Client: The target is a UspA domain protein from Spirochaetales, possibly one domain of a longer chain. The site is mostly helical, and the binder is a nanobody.

Target sequence: MCPFSHILLLLDCSLVDHAIIPKIIDMSRCGNGRVTLAHVVHSHTIDQDRALKAKADRFLDPVLKQFRDAGINAEKLLLSGEPEKELVKEIGEGDYDLVAMATHGHKTFSDILFGSVSDYLKHETDVPLLMVRGK

Starting nanobody: EVQLQESGGGLVQAGGSLRLSCAASGRTDNLLFLGWFRQAPGKEREFVAEILTLFGTIYYADSVKGRFTISRDNAKNTVYLQMNSLKPEDTAVYYCAASENVDNDYDYWGQGTQVTVSS

Predicted complex (target, then binder):
Amino acid sequence: MCPFSHILLLLDCSLVDHAIIPKIIDMSRCGNGRVTLAHVVHSHTIDQDRALKAKADRFLDPVLKQFRDAGINAEKLLLSGEPEKELVKEIGEGDYDLVAMATHGHKTFSDILFGSVSDYLKHETDVPLLMVRGK
Amino acid sequence: EVQLQESGGGLVQAGGSLRLSCAASGRTDNLLFLGWFRQAPGKEREFVAEILTLFGTIYYADSVKGRFTISRDNAKNTVYLQMNSLKPEDTAVYYCAASENVDNDYDYWGQGTQVTVSS
């Protein structure tokens, strides 16, 4: 059956996600696993928050369709706030047994989010991190 | 980095058609969204149409759905907006825009092309 029952897929909502989406789909075909497609918008106003969430939905909806067309139980999770803070909170409060994310493939890591998530997972939980290098 | 150049604007009678073009140059391989916005005098800039390059998904504003068609020629790095059944309300400066992600507004903008629809 599935090696993981509930995967948190952290989506950048950019081209780097193309590397990880099919891999998580393939990993999840095995059975009754769940996948949560997560993204955090960072906005300064209510109007900006609404606009960024709408734009993120235009990315996430086709991805969600790909998972559901493959027979996978999937849902969106669209959060507002500081990405690293919100995602660390969600990992700690949720019932996930895998966290998955793509990276930009840069030698020097410039993504504060990766640092915060990996640091949290190393020190506070046994949940594995799957990282896939993007283009 | 990315430069966008619109063309094809002009004066047209109501009910007529125009085709706008947007040529993209520079580092175009990371563009996630390509689209069109418009701004009428004294109004806020509004979304018209976009293509999500990763999946080929197309989205239209309700006000243009069924009348406008967005398309892309990947070989020429060009995005088109075919505008049919034009109304005076479509009068605006039309801007081509591009972005690399969903986390901010569109990053790259053309200079705009005027479309004027007369009755």
């Amino acid at each position: 059956m599935c090696p993981f029952s509930h995967i948190l897929l952290l989506l950048d909502c950019s081209l780097v996600d193309h590397a990880i989406i099919p891999k998580i789909i393939d990993m999840s075909r095995c059975g009754n696993g769940r996948v949560t497609l997560a993204h955090v918008v960072h906005s300064h106003t209510i109007d900006q928050d609404r606009a960024l969430k709408a734009k993120a939905d235009r990315f996430l909806d086709p991805v969600l369709k790909q998972f559901r067309d493959a027979g996978i139980n999937a849902e969106k999770l669209l959060l507002s706030g500081e990405p690293e803070k919100e995602l660390v909170k969600e990992i700690g409060e949720g019932d996930y047994d895998l966290v998955a994310m793509a990276t930009h493939g840069h030698k020097t890591f410039s993504d504060i989010l990766f640092g915060s998530v990996s640091d949290y997972l190393k020190h506070e939980t046994d949940v594995p991190l799957l990282m896939v290098r993007g283009k | 980095e990315v430069q966008l150049q619109e063309s094809g604007g002009g004066l047209v009678q109501a009910g007529g058609s125009l085709r706008l073009s947007c040529a993209a140059s520079g580092r175009t391989d990371n563009l996630l969204f390509l689209g069109w916005f418009r701004q009428a005098p004294g109004k806020e800039r509004e979304f018209v149409a976009e293509i999500l390059t990763l999946f080929g998904t197309i989205y239209y504003a309700d006000s243009v759905k069924g009348r406008f068609t967005i398309s892309r020629d990947n070989a020429k790095n060009t995005v088109y907006l075919q505008m049919n059944s034009l109304k005076p309300e479509d009068t605006a400066v039309y801007y081509c825009a591009a972005s690399e992600n969903v986390d901010n507004d569109y990053d790259y903008w053309g200079q705009g092309t005027q479309v004027t629809v007369s009755s």

Where do they meet?

Consultant: The nanobody's CDR2 lies against target Leu15, His18 and the helix from Arg58 to Gln66. CDR1 touches Ser14, Leu15, Lys55 and Phe59, while CDR3 reaches Cys13, His39, Lys55 and Ala56. Numbering is sequential along each chain, with no antibody scheme. All structures and binding effects here are predictions, not laboratory measurements.

Client: What does the nanobody mutant Asp103Val with Asp105Thr do?

Consultant: Computed binding goes down. In CDR3, Val103 cannot keep the aspartate's hydrogen bond to target His39 and only grazes Leu52. Thr105 gains a backbone hydrogen bond to target Lys55, apparently not enough to compensate.

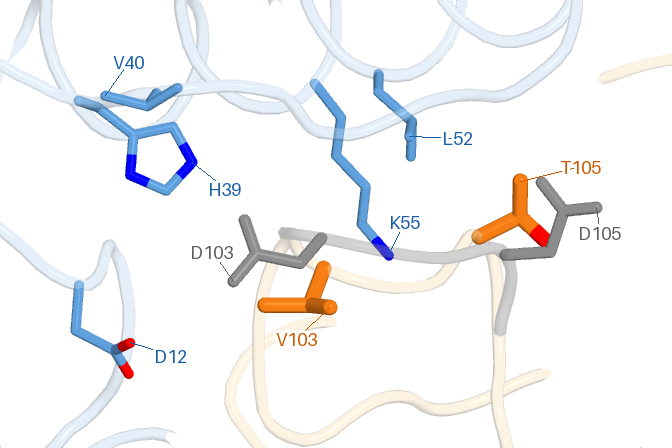
Asp103Val and Asp105Thr near target His39, Leu52 and Lys55, with old side chains gray, new ones orange and target residues blue. The close-ups each come from a single predicted structure, whose polar contacts are dashed; the text follows the consensus of the predictions, so the two can differ.

Client: And Leu54Gly with Ser99Asp?

Consultant: That is a large predicted loss. Leu54 in CDR2 nestles against target Leu15, His18 and Phe59, which glycine, lacking a side chain, cannot do. Binder Leu52 also loses Phe59. Asp99 turns a hydrogen bond with target Lys55 into a salt bridge, but the lost packing probably outweighs it.

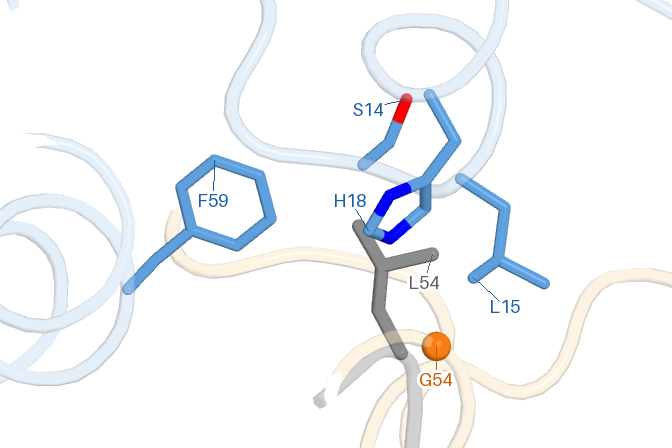
Leu54Gly beside target Leu15, His18 and Phe59.

Client: What about Asn101Ser alone?

Consultant: Computed binding is essentially unchanged, so the starting design stays. Both residues form a backbone hydrogen bond with target Lys55, which may explain the tolerance.

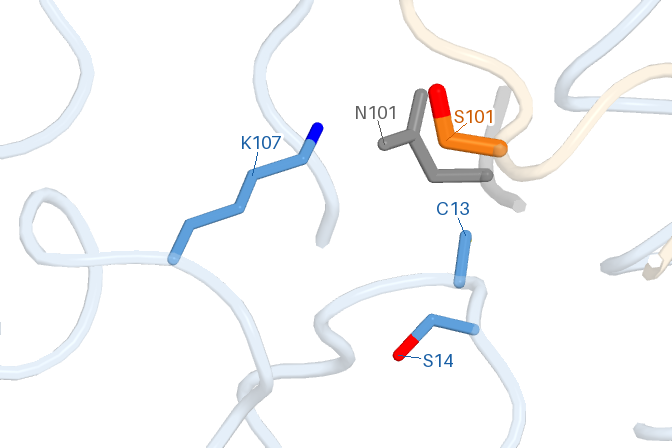
Asn101Ser near target Cys13 and Ser14.

Client: How does Phe33Leu with Leu54Ser fare?

Consultant: It is computed to be strongly unfavorable. In CDR1, Leu33 barely reaches target Lys55, where the ring had packed. Ser54 hydrogen-bonds to target His18 but gives up Leu15 and Phe59, and packing on Ser14, Arg58 and Pro62 lapses elsewhere. Either smaller side chain could be responsible.

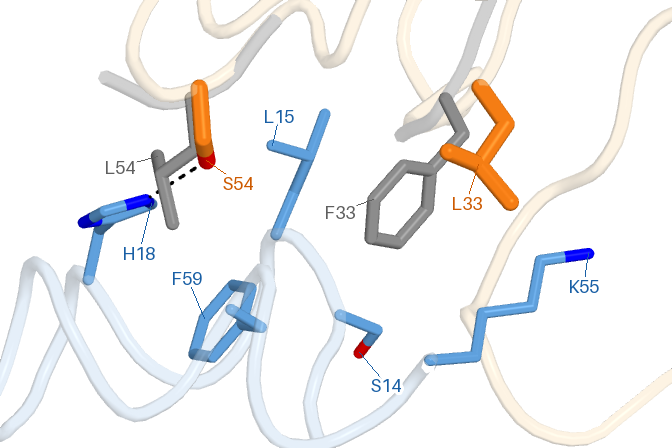
Leu54Ser and Phe33Leu with target Leu15, His18, Lys55 and Phe59.

Client: Ile58Lys with Val102Thr?

Consultant: The predicted effect is neutral. Binder position 58 has no lasting target contact either way. Threonine, shaped much like valine, keeps the packing on target Cys13, Lys55 and Ala56, though not on His39.

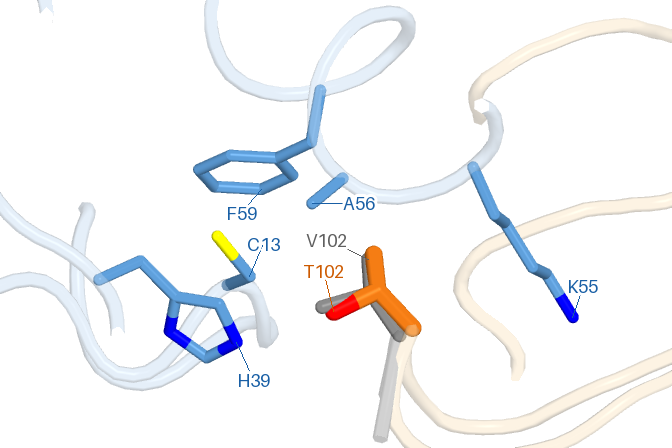
Val102Thr among target Cys13, His39, Lys55 and Ala56.

Client: What happens with Leu54Arg and Tyr59Ile?

Consultant: Computed binding falls sharply, and the complex is too uncertain to read new contacts. A charged arginine may suit leucine's largely hydrophobic patch poorly, and isoleucine removes the ring that rested on target Arg58.

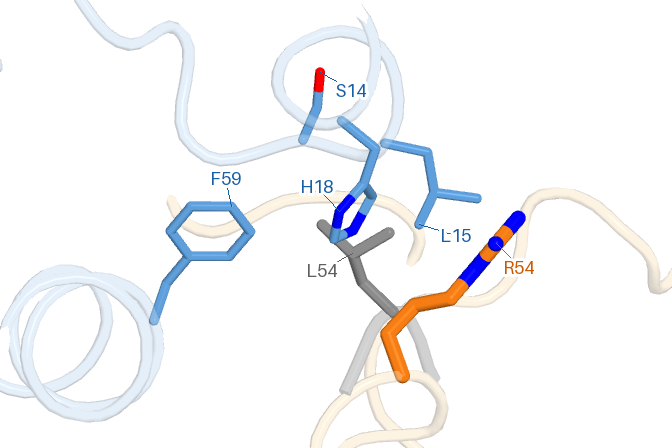
Leu54Arg near target Leu15, His18 and Phe59.

Client: And Phe55Glu with Ser99Ala?

Consultant: This mutant is computed to be very unfavorable, with no reliable binding geometry. Phe55 covered target Phe59, Pro62, Val63 and Gln66, a mostly nonpolar surface where a carboxylate would plausibly be costly. Alanine also lacks the hydroxyl with which Ser99 bonded to target Lys55.

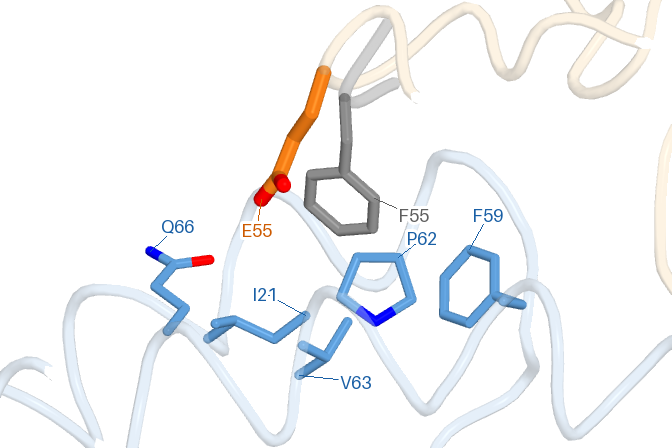
Phe55Glu facing target Phe59, Pro62, Val63 and Gln66.

Client: What of Val102Ala with Asp105Glu?

Consultant: It is a predicted gain and becomes the best design so far. Ala102 gives up target His39, keeps Cys13, Lys55 and Ala56, and adds a hydrogen bond between its backbone and that of Cys13. Binder Asn101 now packs on target Ser14. Glu105, like the aspartate, only brushes the target. A smaller residue 102 may let the loop settle closer, though neither mutation is isolated.

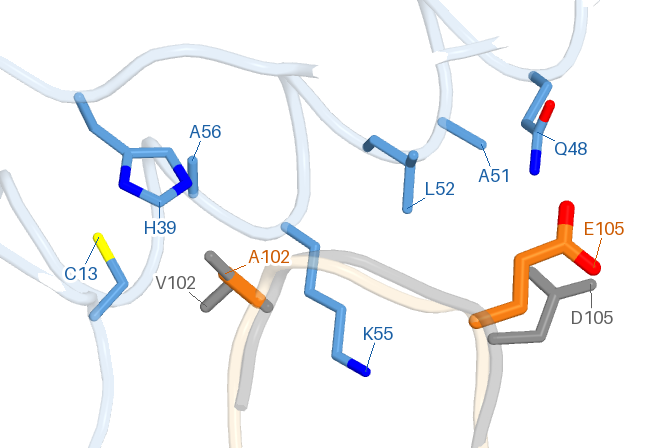
Val102Ala and Asp105Glu with target Cys13, Leu52, Lys55 and Ala56.

Client: On that background, Asp29Ser with Phe55Tyr?

Consultant: Computed binding holds level, so neither is kept. Residue 29 skims target Leu15 either way. Tyr55 trades packing on target Phe59, Pro62 and Val63 for packing and a hydrogen bond at Gln66, seemingly an even exchange.

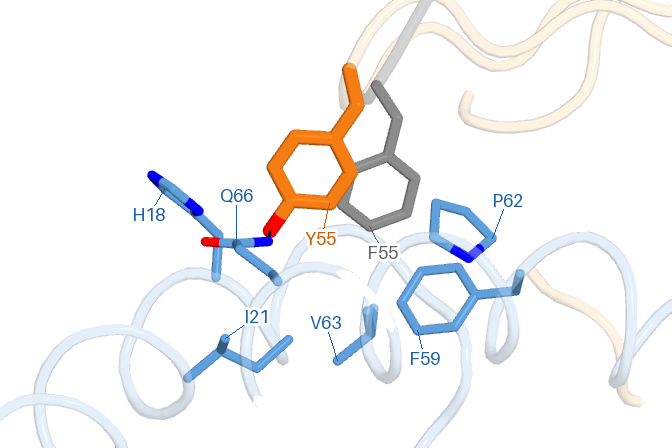
Phe55Tyr near target Phe59, Pro62, Val63 and Gln66.

Client: What does Ala102Tyr do?

Consultant: It brings a large predicted loss, and the nanobody's placement becomes uncertain. Alanine sat against target Cys13, Lys55 and Ala56, a space that also accepts valine and threonine. An aromatic ring is probably too big for it.

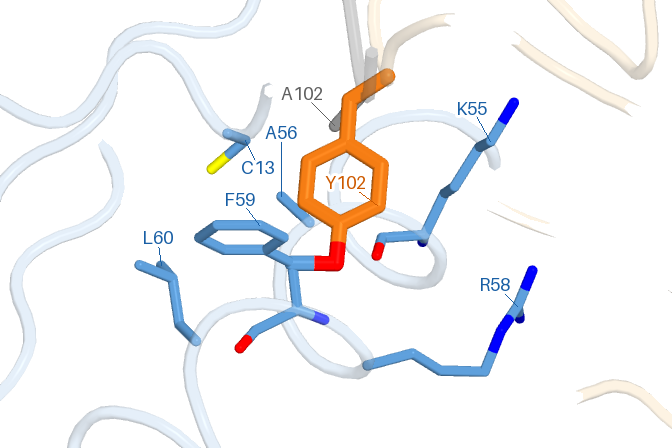
Ala102Tyr beside target Cys13, Lys55 and Ala56.

Client: And Leu32Ala?

Consultant: Computed binding goes up, making this the best design so far. In CDR1, Ala32 keeps target Ser14 and Leu15 but releases Phe59, which binder Phe33 now contacts. Binder Phe55 loses target Phe59 and gains Gln66. Trimming the leucine may let the neighboring rings sit better.

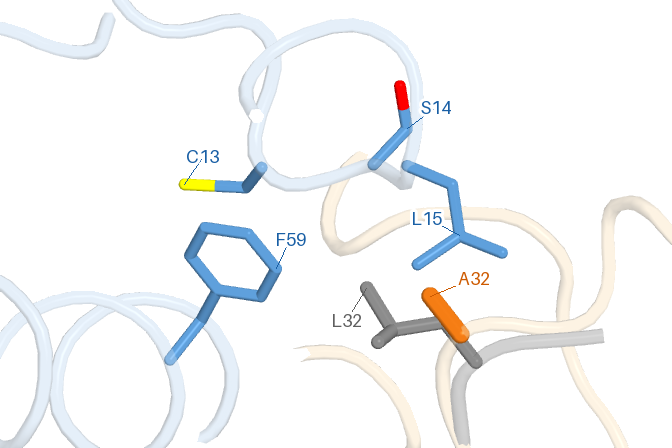
Leu32Ala near target Ser14, Leu15 and Phe59.

Client: How about Tyr59Phe?

Consultant: It is computed to be unfavorable. The CDR2 ring still lies on target Arg58, but without the hydroxyl it cannot hydrogen-bond to that residue's backbone, the likely cause of the drop.

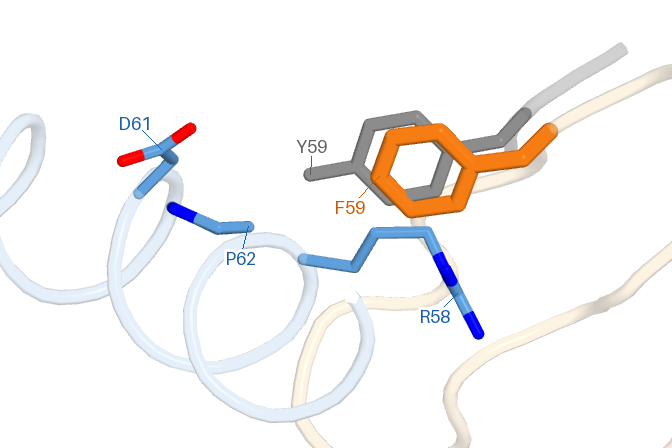
Tyr59Phe alongside target Arg58, Asp61 and Pro62.

Client: Asn101Ser with Asp103Lys?

Consultant: The pair is computed to be favorable and is now the best design so far. Asp103 hydrogen-bonded to target His39 but sat near the like-charged Asp12. Lys103 drops that bond, packs on Asp12 and forms a salt bridge with it. Ser101 retains asparagine's contacts with target Ser14 and Lys55. Since Asn101Ser was neutral in an earlier design, lysine seems the likelier contributor.

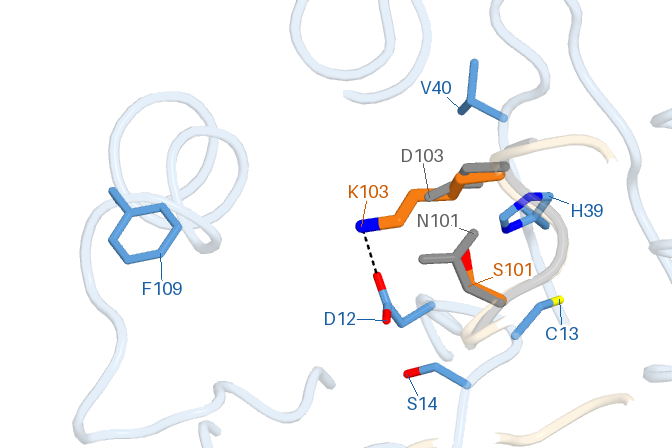
Asp103Lys and Asn101Ser with target Asp12, Ser14 and His39.

Client: What about Phe33Gly with Leu54Val?

Consultant: Computed binding drops steeply, leaving no dependable model of the complex. Glycine removes the ring that lay on target Lys55 and Phe59, and valine may be too short to span Leu15, His18 and Phe59 as leucine did.

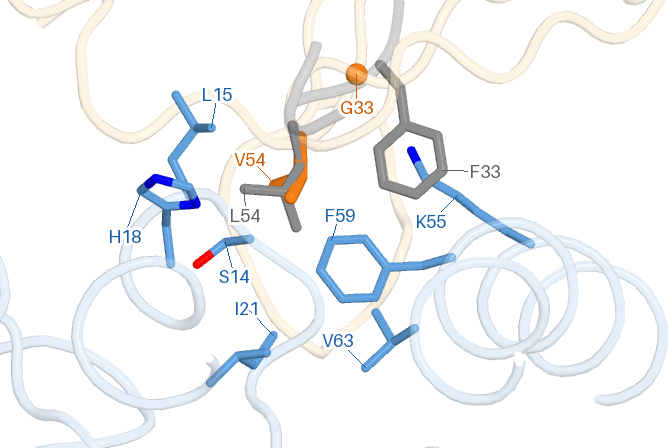
Leu54Val and Phe33Gly with target Leu15, His18, Lys55 and Phe59.

Client: And Leu54Tyr with Lys103Asp?

Consultant: There is no clear predicted change, so neither is carried forward. Tyr54 keeps target His18 but loses Leu15 and Phe59. Asp103 swaps the salt bridge for a like-charge encounter with target Asp12, and binder Glu50 stops packing on target Arg58. These contacts don't explain the level result, which cautions against calling that salt bridge essential.

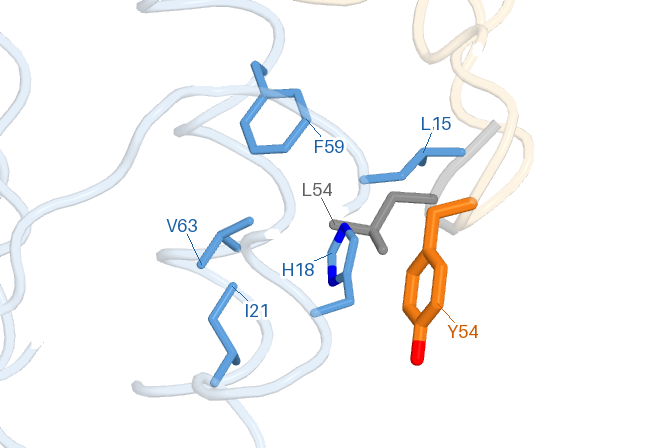
Leu54Tyr near target Leu15, His18 and Phe59.

Client: What does Ser99Lys with Ala102Phe give?

Consultant: A large predicted loss, with no trustworthy binding mode. Lys99 would bring a positive charge near target Lys55, where serine made a hydrogen bond. Phe102 probably overfills alanine's place against target Cys13 and Ala56, as tyrosine seemed to.

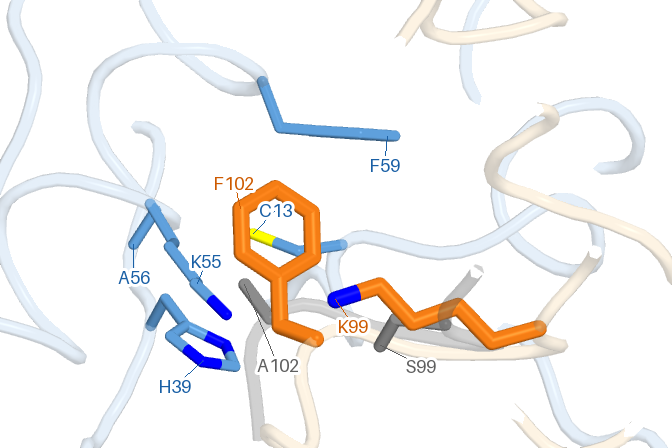
Ala102Phe and Ser99Lys with target Cys13, Lys55 and Ala56.

Client: Which design comes out best overall?

Consultant: The one carrying Leu32Ala, Asn101Ser, Val102Ala, Asp103Lys and Asp105Glu. It shows a large predicted gain over the start, with a confidently modelled interface.

Final nanobody: EVQLQESGGGLVQAGGSLRLSCAASGRTDNLAFLGWFRQAPGKEREFVAEILTLFGTIYYADSVKGRFTISRDNAKNTVYLQMNSLKPEDTAVYYCAASESAKNEYDYWGQGTQVTVSS

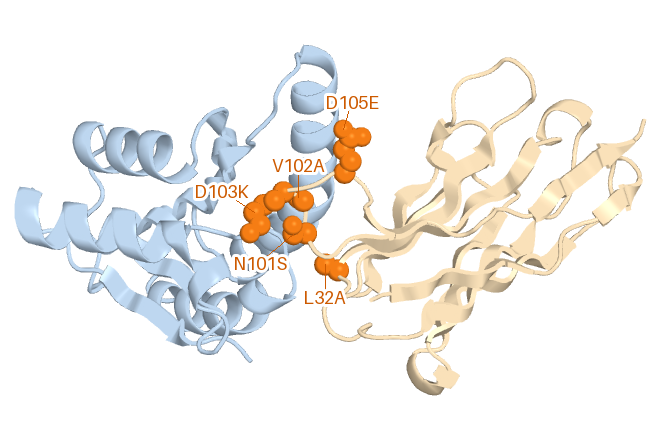
The final complex, with the target pale blue, the nanobody pale orange and side chains that differ from the start as orange spheres.

Client: So what does this target want from a binder?

Consultant: The predictions favor large, mostly hydrophobic side chains over its helices: Phe33 on target Lys55 and Phe59, Leu54 on Leu15, His18 and Phe59, and Phe55 on Pro62, Val63 and Gln66. Tyrosine appears tolerated at binder positions 54 and 55. Target Arg58 is served by the salt bridge from Glu50 and by both the ring and hydroxyl of Tyr59. Target Lys55 takes hydrogen bonds from Ser99 and through backbone interactions at binder positions 101 and 104.

Near the target's loop from Asp12 to Ser14, they favor small residues, with alanine at binder positions 32 and 102, and more tentatively lysine at 103. They argue against an aromatic ring at 102 and against removing the hydroxyl at 59. Shrinking 33 or 54, or placing a charge at 54 or 55, also looks best avoided, though that evidence comes only from double mutants.